# Variants of a minibinder against Immunity protein 50

Target, Immunity protein 50 from Mucilaginibacter: MDKIYDILLGNTKIGTTGFENADPPMGVVLGKISFIADIFDYSFFRDYCVNNDIGFQEDNVLKLIATNEVPDLHVFDVSGLEIKGLAATISGMDDDEYLITVEGIPYPFYEEEFPHHFKAYFKTGTN

Starting binder: MITIDDLAEYVYDRLVDKPYDDEVYEEVREELAEFVENDEELEGASLFPMEKGKGVQVTYIFKDVRVQVVLVALIKRR

Co-folded model of the target and the binder:
Amino acid sequence: MDKIYDILLGNTKIGTTGFENADPPMGVVLGKISFIADIFDYSFFRDYCVNNDIGFQEDNVLKLIATNEVPDLHVFDVSGLEIKGLAATISGMDDDEYLITVEGIPYPFYEEEFPHHFKAYFKTGTN
Amino acid sequence: MITIDDLAEYVYDRLVDKPYDDEVYEEVREELAEFVENDEELEGASLFPMEKGKGVQVTYIFKDVRVQVVLVALIKRR
Repeated sequence: MDKIYDILLGNTKIGTTGFENADPPMGVVLGKISFIADIFDYSFFRDYCVNNDIGFQEDNVLKLIATNEVPDLHVFDVSGLEIKGLAATISGMDDDEYLITVEGIPYPFYEEEFPHHFKAYFKTGTN
Repeated sequence: MITIDDLAEYVYDRLVDKPYDDEVYEEVREELAEFVENDEELEGASLFPMEKGKGVQVTYIFKDVRVQVVLVALIKRR
């Protein structure tokens, strides 16, 4: 069964993710964001990054943004356990999808929380 | 000298607005791995397609734990 994680920016829940993709050797998980409200879009994240001095890539025509590390971006499972790595980022386009990425999640926590990603990677990456 | 901007152009030319092809993605991942091995500051790089095919995310992780995300997207939408 795939877990659903809560995404918070500061103290505000902005959406959820299933962390559908991964890069286990780097301690990376990422997934699509299901936002809880329409206000969470390109303009929202661009303004957030400007107001908080967060580096980012943008394209105003495409409504595209890709943030560098966002310190106040937090992800929790249903029990309130934080999925904590060295950094978390948001990227996407209004006309496509948004992704949350958490990088540098330490072991053994990574393997304990994401055994499906761990097993899939090392089963396909052996030899 | 190859830079992150050069790699973004390479990723655009190979992957953006094209049918998904596992072999092409693996080839691009191999190029990213070589770039990381030859770069003094990078720890790793990850490549992920967006589902609608309009973009590809490249995440660079640095040895000093900084992260740079480059979203390579189709720019000629008019």

All structures and effects on binding described here were predicted by computation, not measured.

## Variant 1: F48->I

Binder F48, in the first strand, rested against target N21, A22 and L30. With isoleucine in its place, the modelled interaction got weaker than in the starting design, which remained the incumbent. No reliable binding pose emerged. A smaller side chain that branches next to the backbone may have covered this patch poorly.

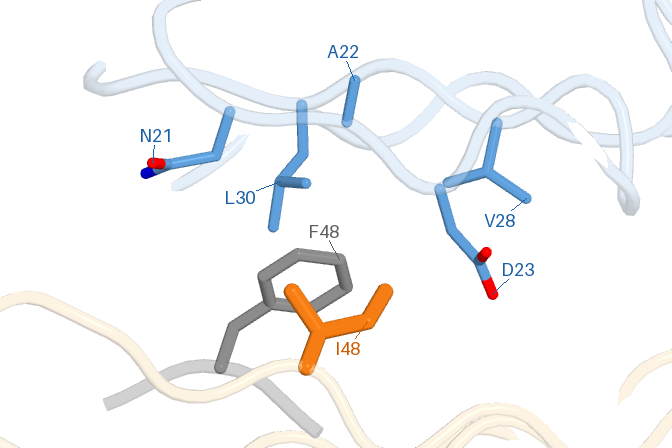
F48->I, with the old side chain in gray, the new one in orange and target N21, A22, D23, V28 and L30 in blue. Throughout, dashed lines are the polar contacts of just the one model drawn; the discussion ignores those that don't recur across predictions.

## Variant 2: A45->R

Arginine replaced binder A45, a first-strand residue that only grazed target D23. The change was predicted to be highly damaging. The binder could not be placed with confidence, which suggested that the added bulk outweighed any attraction to the nearby aspartate.

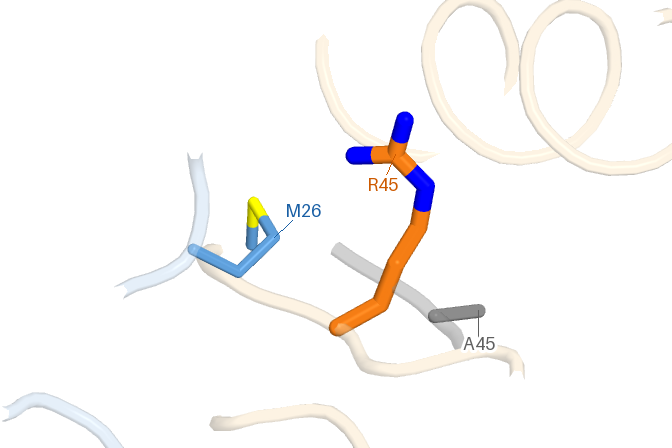
A45->R beside target M26.

## Variant 3: M50->Y

Binder M50, in the loop after the first strand, lay against target M93, D96 and E97. Tyrosine here was predicted to destabilize the complex severely. Its contacts could not be established, but a rigid ring may not have fitted where flexible methionine did.

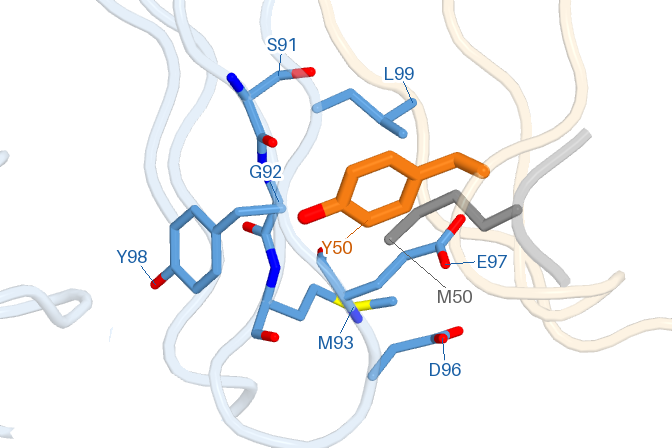
M50->Y laid onto the incumbent's pose, with target residues including M93, D96 and E97.

## Variant 4: M50->K

The same methionine, in contact with target M93, D96 and E97, was changed to lysine. The modelled interaction became much weaker, and no dependable pose was found. Despite the two acidic neighbours, the site seemed to prefer an uncharged, flexible chain beside target M93.

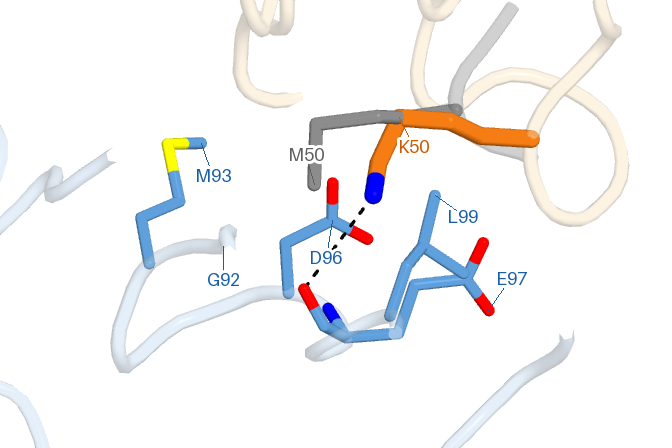
M50->K with target G92, M93, D96, E97 and L99.

## Variant 5: T59->S

Binder T59, in the second strand, leaned on target E103. Serine, which keeps the hydroxyl but lacks the methyl group, was predicted to be very damaging. The binding geometry became uncertain. Threonine may have mattered both for packing and for its tendency to favor a strand.

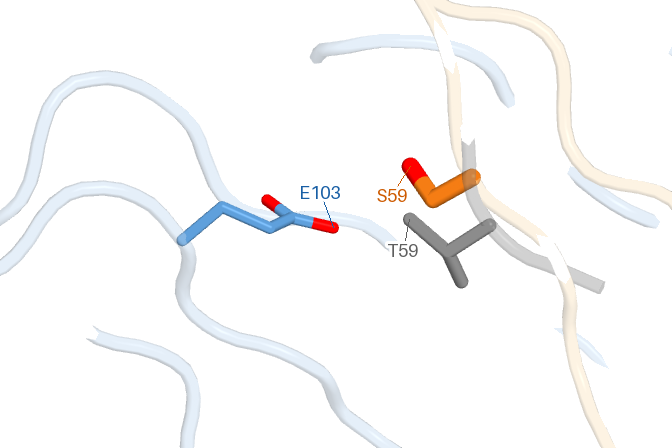
T59->S superimposed on the incumbent's pose, next to target E103.

## Variant 6: A45->L

Binder A45, with its marginal contact to target D23, was changed to leucine. A large destabilization of the complex was predicted, with no trustworthy pose. Since both a hydrophobic and a charged replacement had fared badly, size was the likelier problem.

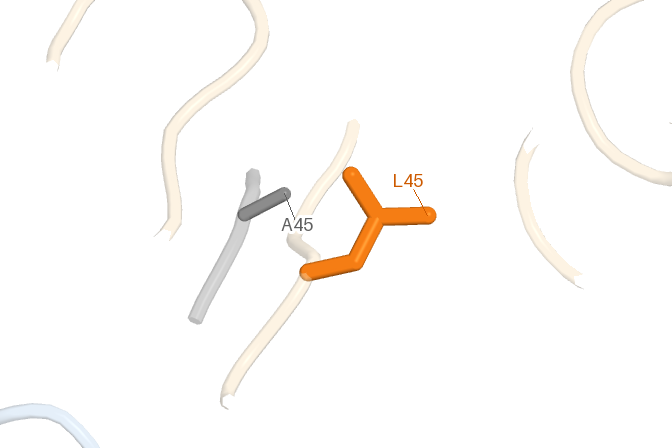
A45->L, with no target residue near enough to be drawn.

## Variant 7: F48->L

Leucine was substituted for binder F48, whose ring covered target N21, A22 and L30. The modelled interaction weakened, and the starting design stayed the incumbent. The variant had no well-defined pose. As with isoleucine, a smaller aliphatic group seemed unable to stand in for the ring in this background.

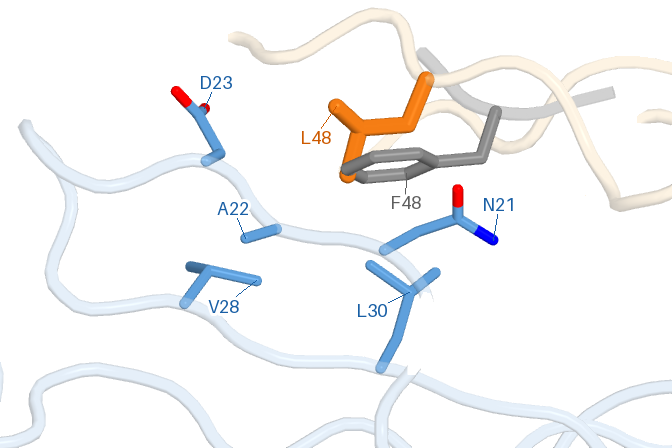
F48->L facing target N21, A22, D23, V28 and L30.

## Variant 8: K54->D

Binder K54, a loop residue that lightly brushed target M93 and D96, was changed to aspartate. The modelled interaction got much stronger, and this variant became the incumbent.

D54 settled against both target residues and formed a backbone hydrogen bond to target D96, as did binder E51 and K52. Binder M50 reached target G92, while binder S46, T59 and V67 lost some packing. Because D54 brought a like charge close to target D96, the gain probably came from a better-seated loop and not from charge pairing.

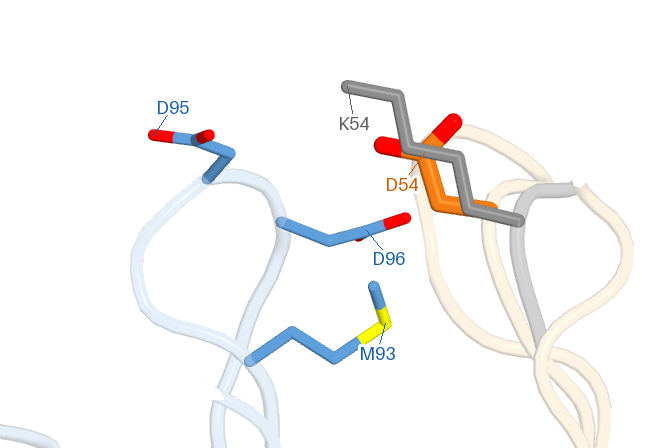
K54->D near target M93, D95 and D96.

## Variant 9: D54->E

Binder D54, which touched target M93 and D96 and shared a backbone hydrogen bond with the latter, was lengthened to glutamate. This was predicted to be strongly damaging, and the binder's placement was unresolved. Negative charge alone was apparently insufficient, and the extra methylene may have upset the loop's fit.

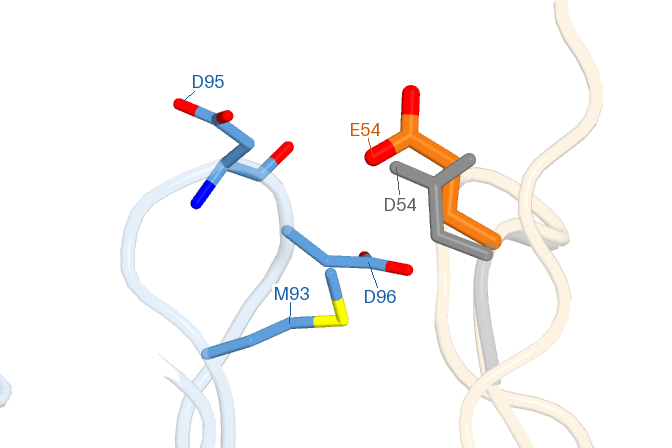
D54->E alongside target M93, D95 and D96.

## Variant 10: K52->L

Binder K52 hydrogen-bonded to the backbone of target D95 and met target D96 through packing and a backbone hydrogen bond. Leucine at this loop position was predicted to destabilize the complex greatly. No credible pose was obtained. A side chain unable to form hydrogen bonds was probably ill suited to this acidic stretch.

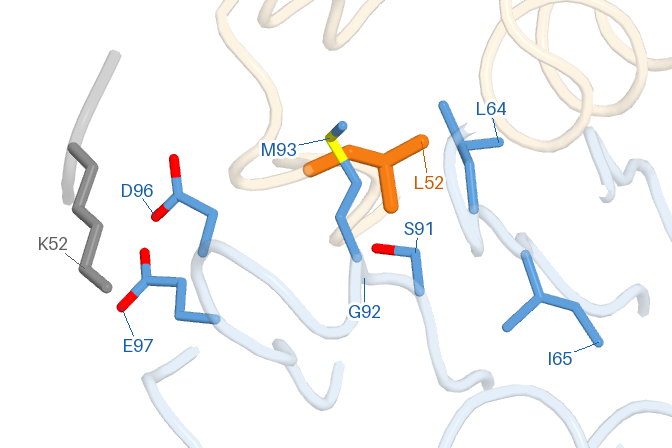
K52->L overlaid on the incumbent's pose, with target residues including M93, D96 and E97.

## Variant 11: M50->R

In the incumbent, binder M50 nestled against target G92, M93, D96 and E97. Arginine made the modelled interaction far weaker. New contacts could not be assigned, but the cost of partly burying a charge may have exceeded any benefit from the target's carboxylates.

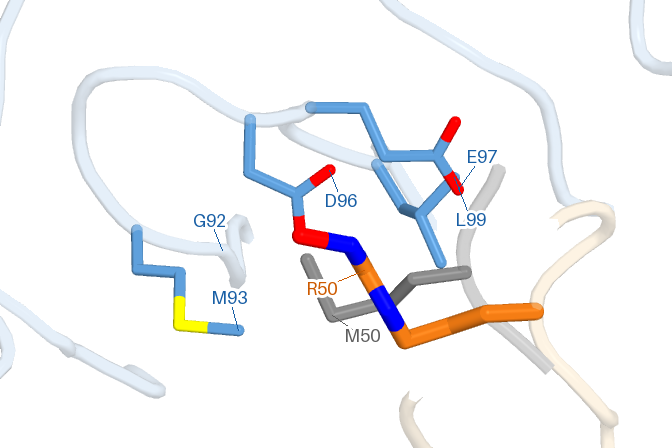
M50->R among target G92, M93, D96, E97 and L99.

## Variant 12: M50->K

Lysine replaced binder M50 again, now with D54 present and the methionine touching target G92, M93, D96 and E97. The change was predicted to be severely damaging and left the pose in doubt. The preference for methionine thus appeared to hold in both versions of the loop.

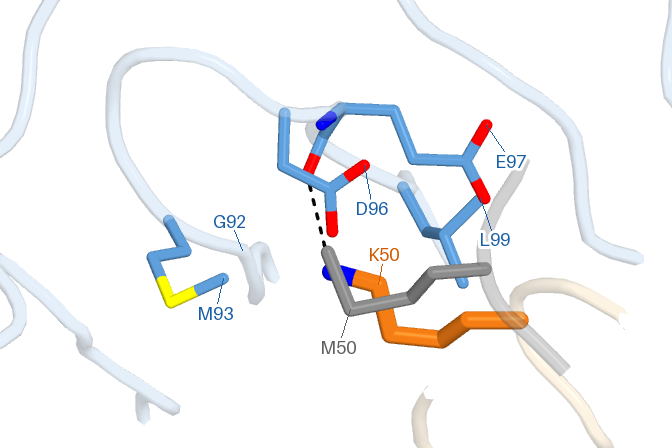
M50->K surrounded by target G92, M93, D96, E97 and L99.

## Variant 13: E43->M/F48->E

Two residues of the binder's first strand changed together. E43, which scarcely reached target M26, became methionine, and F48, which lay on target N21 and L30, became glutamate. The pair was predicted to destabilize the complex heavily, and no convincing pose remained. Placing a carboxylate against hydrophobic L30 was a plausible cause, although neither change was tested alone.

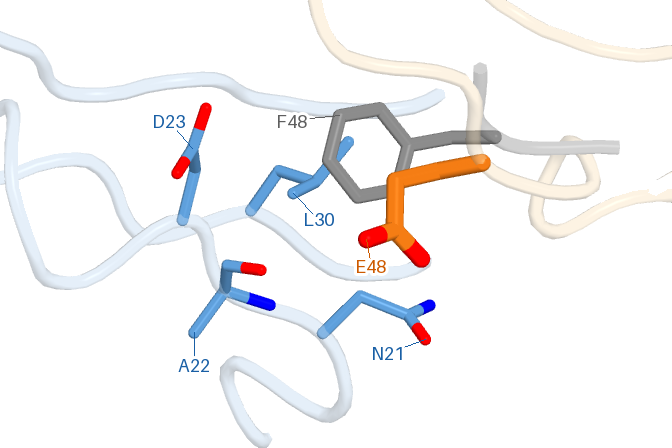
F48->E laid onto the incumbent's pose, with target N21, A22, D23 and L30.

## Variant 14: K52->S

Serine replaced binder K52, removing the long side chain that lay along target D96 and hydrogen-bonded to the backbone of target D95. The change was predicted to be advantageous and was carried forward with D54.

S52 made a hydrogen bond to target D96 and a backbone hydrogen bond to target E97. Binder S46, F48 and T59 gained packing on target D23, V28 and E103, respectively. In exchange, binder E51 and G53 lost backbone bonds to target D96, and binder M50 left target G92. Unlike leucine, the small polar residue probably let the loop adjust while staying bonded to the acidic patch.

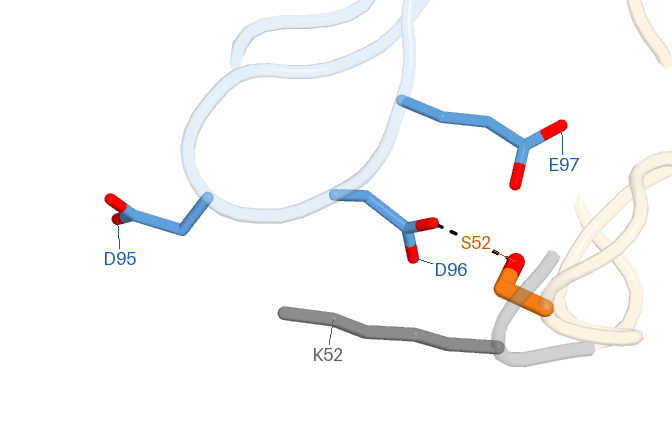
K52->S beside target D95, D96 and E97.

## Variant 15: V65->G

Binder V65, in the third strand, sat against target L86. When glycine removed its side chain, the modelled interaction got stronger, and G65 joined the incumbent. Only a faint contact with L86 remained, while binder Q57 gained packing on target L99. These contacts did not readily explain the gain, though added backbone freedom may have helped.

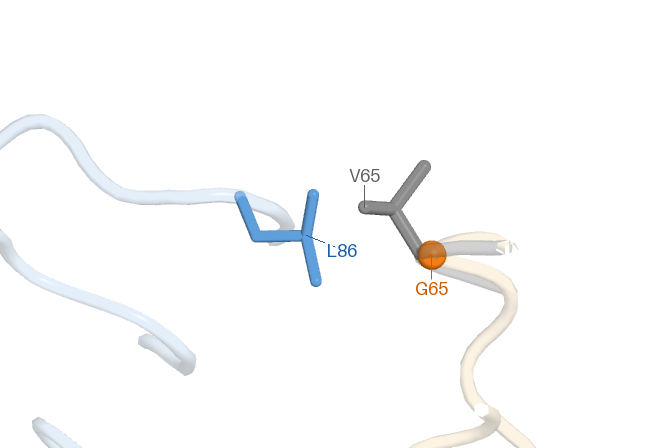
V65->G next to target L86.

## Variant 16: D54->K

Binder D54, now resting on target D96 despite their like charges, was returned to lysine. The reversal was predicted to be tolerated, with essentially no net effect, so the incumbent kept D54.

K54 still touched target D96, without the repulsion. Binder I75 gained contact with target L62, and binder M50 lost contact with target D96. Aspartate's earlier advantage therefore seemed to depend on context, perhaps because S52 now helped to hold the loop.

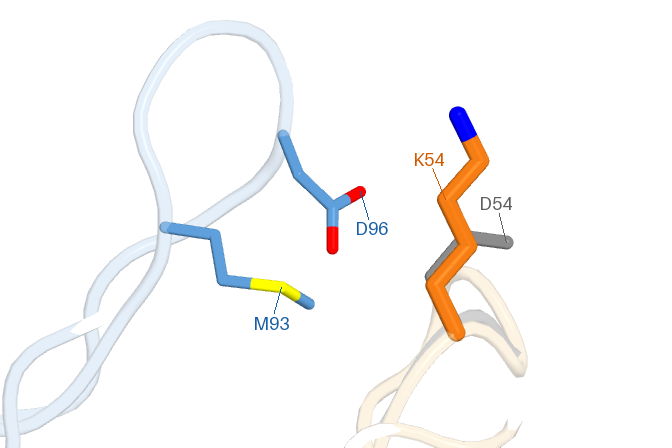
D54->K with target M93 and D96.

## Variant 17: L7->F/F48->L

Binder L7, a first-helix residue with no persistent target contact, became phenylalanine. Binder F48, then covering target N21, A22, D23 and L30, became leucine. Together the changes were predicted to stabilize the complex, and both were kept.

F7 made no lasting contact with the target either, and L48 retained only A22 and L30. Binder M50, Q57 and I61 also shed some packing, so the contacts did not account for the result. Leucine alone had been unfavorable in the starting design. F7 may have compensated within the binder's fold, or the intervening changes may have altered what position 48 needed.

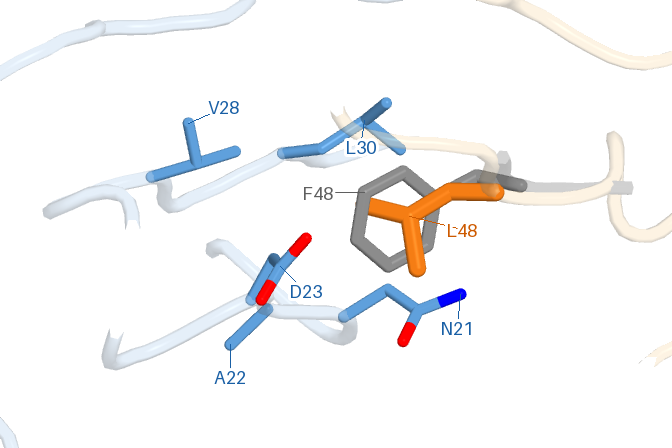
F48->L shown with target N21, A22, D23, V28 and L30.

## Variant 18: A45->R

Arginine was introduced at binder A45, which in this incumbent skimmed target D23 and M26. The modelled interaction grew far weaker, and the change was discarded. Once more the binder could not be positioned reliably, consistent with a lack of room for a large side chain.

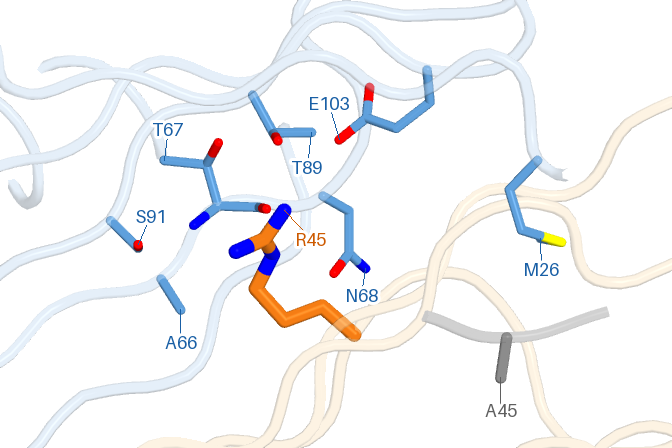
A45->R superimposed on the incumbent's pose, with target residues including M26, N68, T89 and E103.

## Variant 19: E51->K

Binder E51, in the loop, lay against target K32 and formed a salt bridge with it. It also made a backbone hydrogen bond to target E97, close to that residue's like charge. Lysine was predicted to be tolerated, leaving the modelled interaction about level, and the incumbent retained E51.

K51 kept the backbone bond but lost target K32, while binder M50 gained contact with target L99. Relief of the repulsion from target E97 may have offset the lost salt bridge.

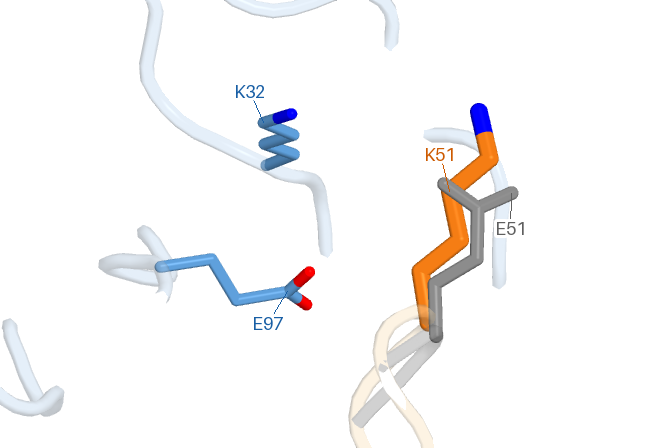
E51->K near target K32 and E97.

## Final design: L7->F/F48->L/K52->S/K54->D/V65->G

The best design overall was variant 17. Its modelled interaction was much stronger than that of the starting design, and its interface was predicted with confidence.

Final binder: MITIDDFAEYVYDRLVDKPYDDEVYEEVREELAEFVENDEELEGASLLPMESGDGVQVTYIFKDGRVQVVLVALIKRR

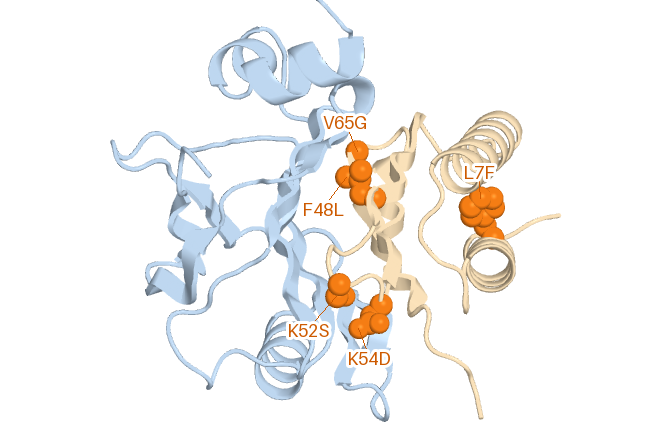
The whole final complex, with the target in pale blue, the binder in pale orange and the side chains that differ from the start as orange spheres.

## What the predictions favored against this target

Three binder strands and a loop carried the modelled interface. In the first strand, S46 hydrogen-bonded to target D23, and L48 covered target A22 and L30. In the second, Q57 hydrogen-bonded to target S91 and T101, T59 met target E103, and I61 met target M26. In the third, V67, V69 and L71 combined hydrophobic packing with backbone hydrogen bonds to target E69, N68 and Q57. Of these binder positions, only 48 and 59 were varied.

Within the binder, the predictions favored a small residue at 45, methionine at 50 and threonine over serine at 59. Position 48 suited a hydrophobic side chain, either phenylalanine or, in the final background with F7, leucine. Opposite target D96 and E97, short polar residues did well, namely serine at 52 and aspartate at 54, although lysine at 54 was equivalent once S52 and G65 were present. Position 51 accepted either charge, and glycine was preferred to valine at 65.

The predictions argued against bulk at 45, tyrosine or a positive charge at 50, leucine at 52, glutamate at 54, and isoleucine or possibly glutamate at 48. Although the site was rich in acidic residues, no added positive charge strengthened the modelled interaction, so shape and hydrogen bonding appeared to matter more than charge matching.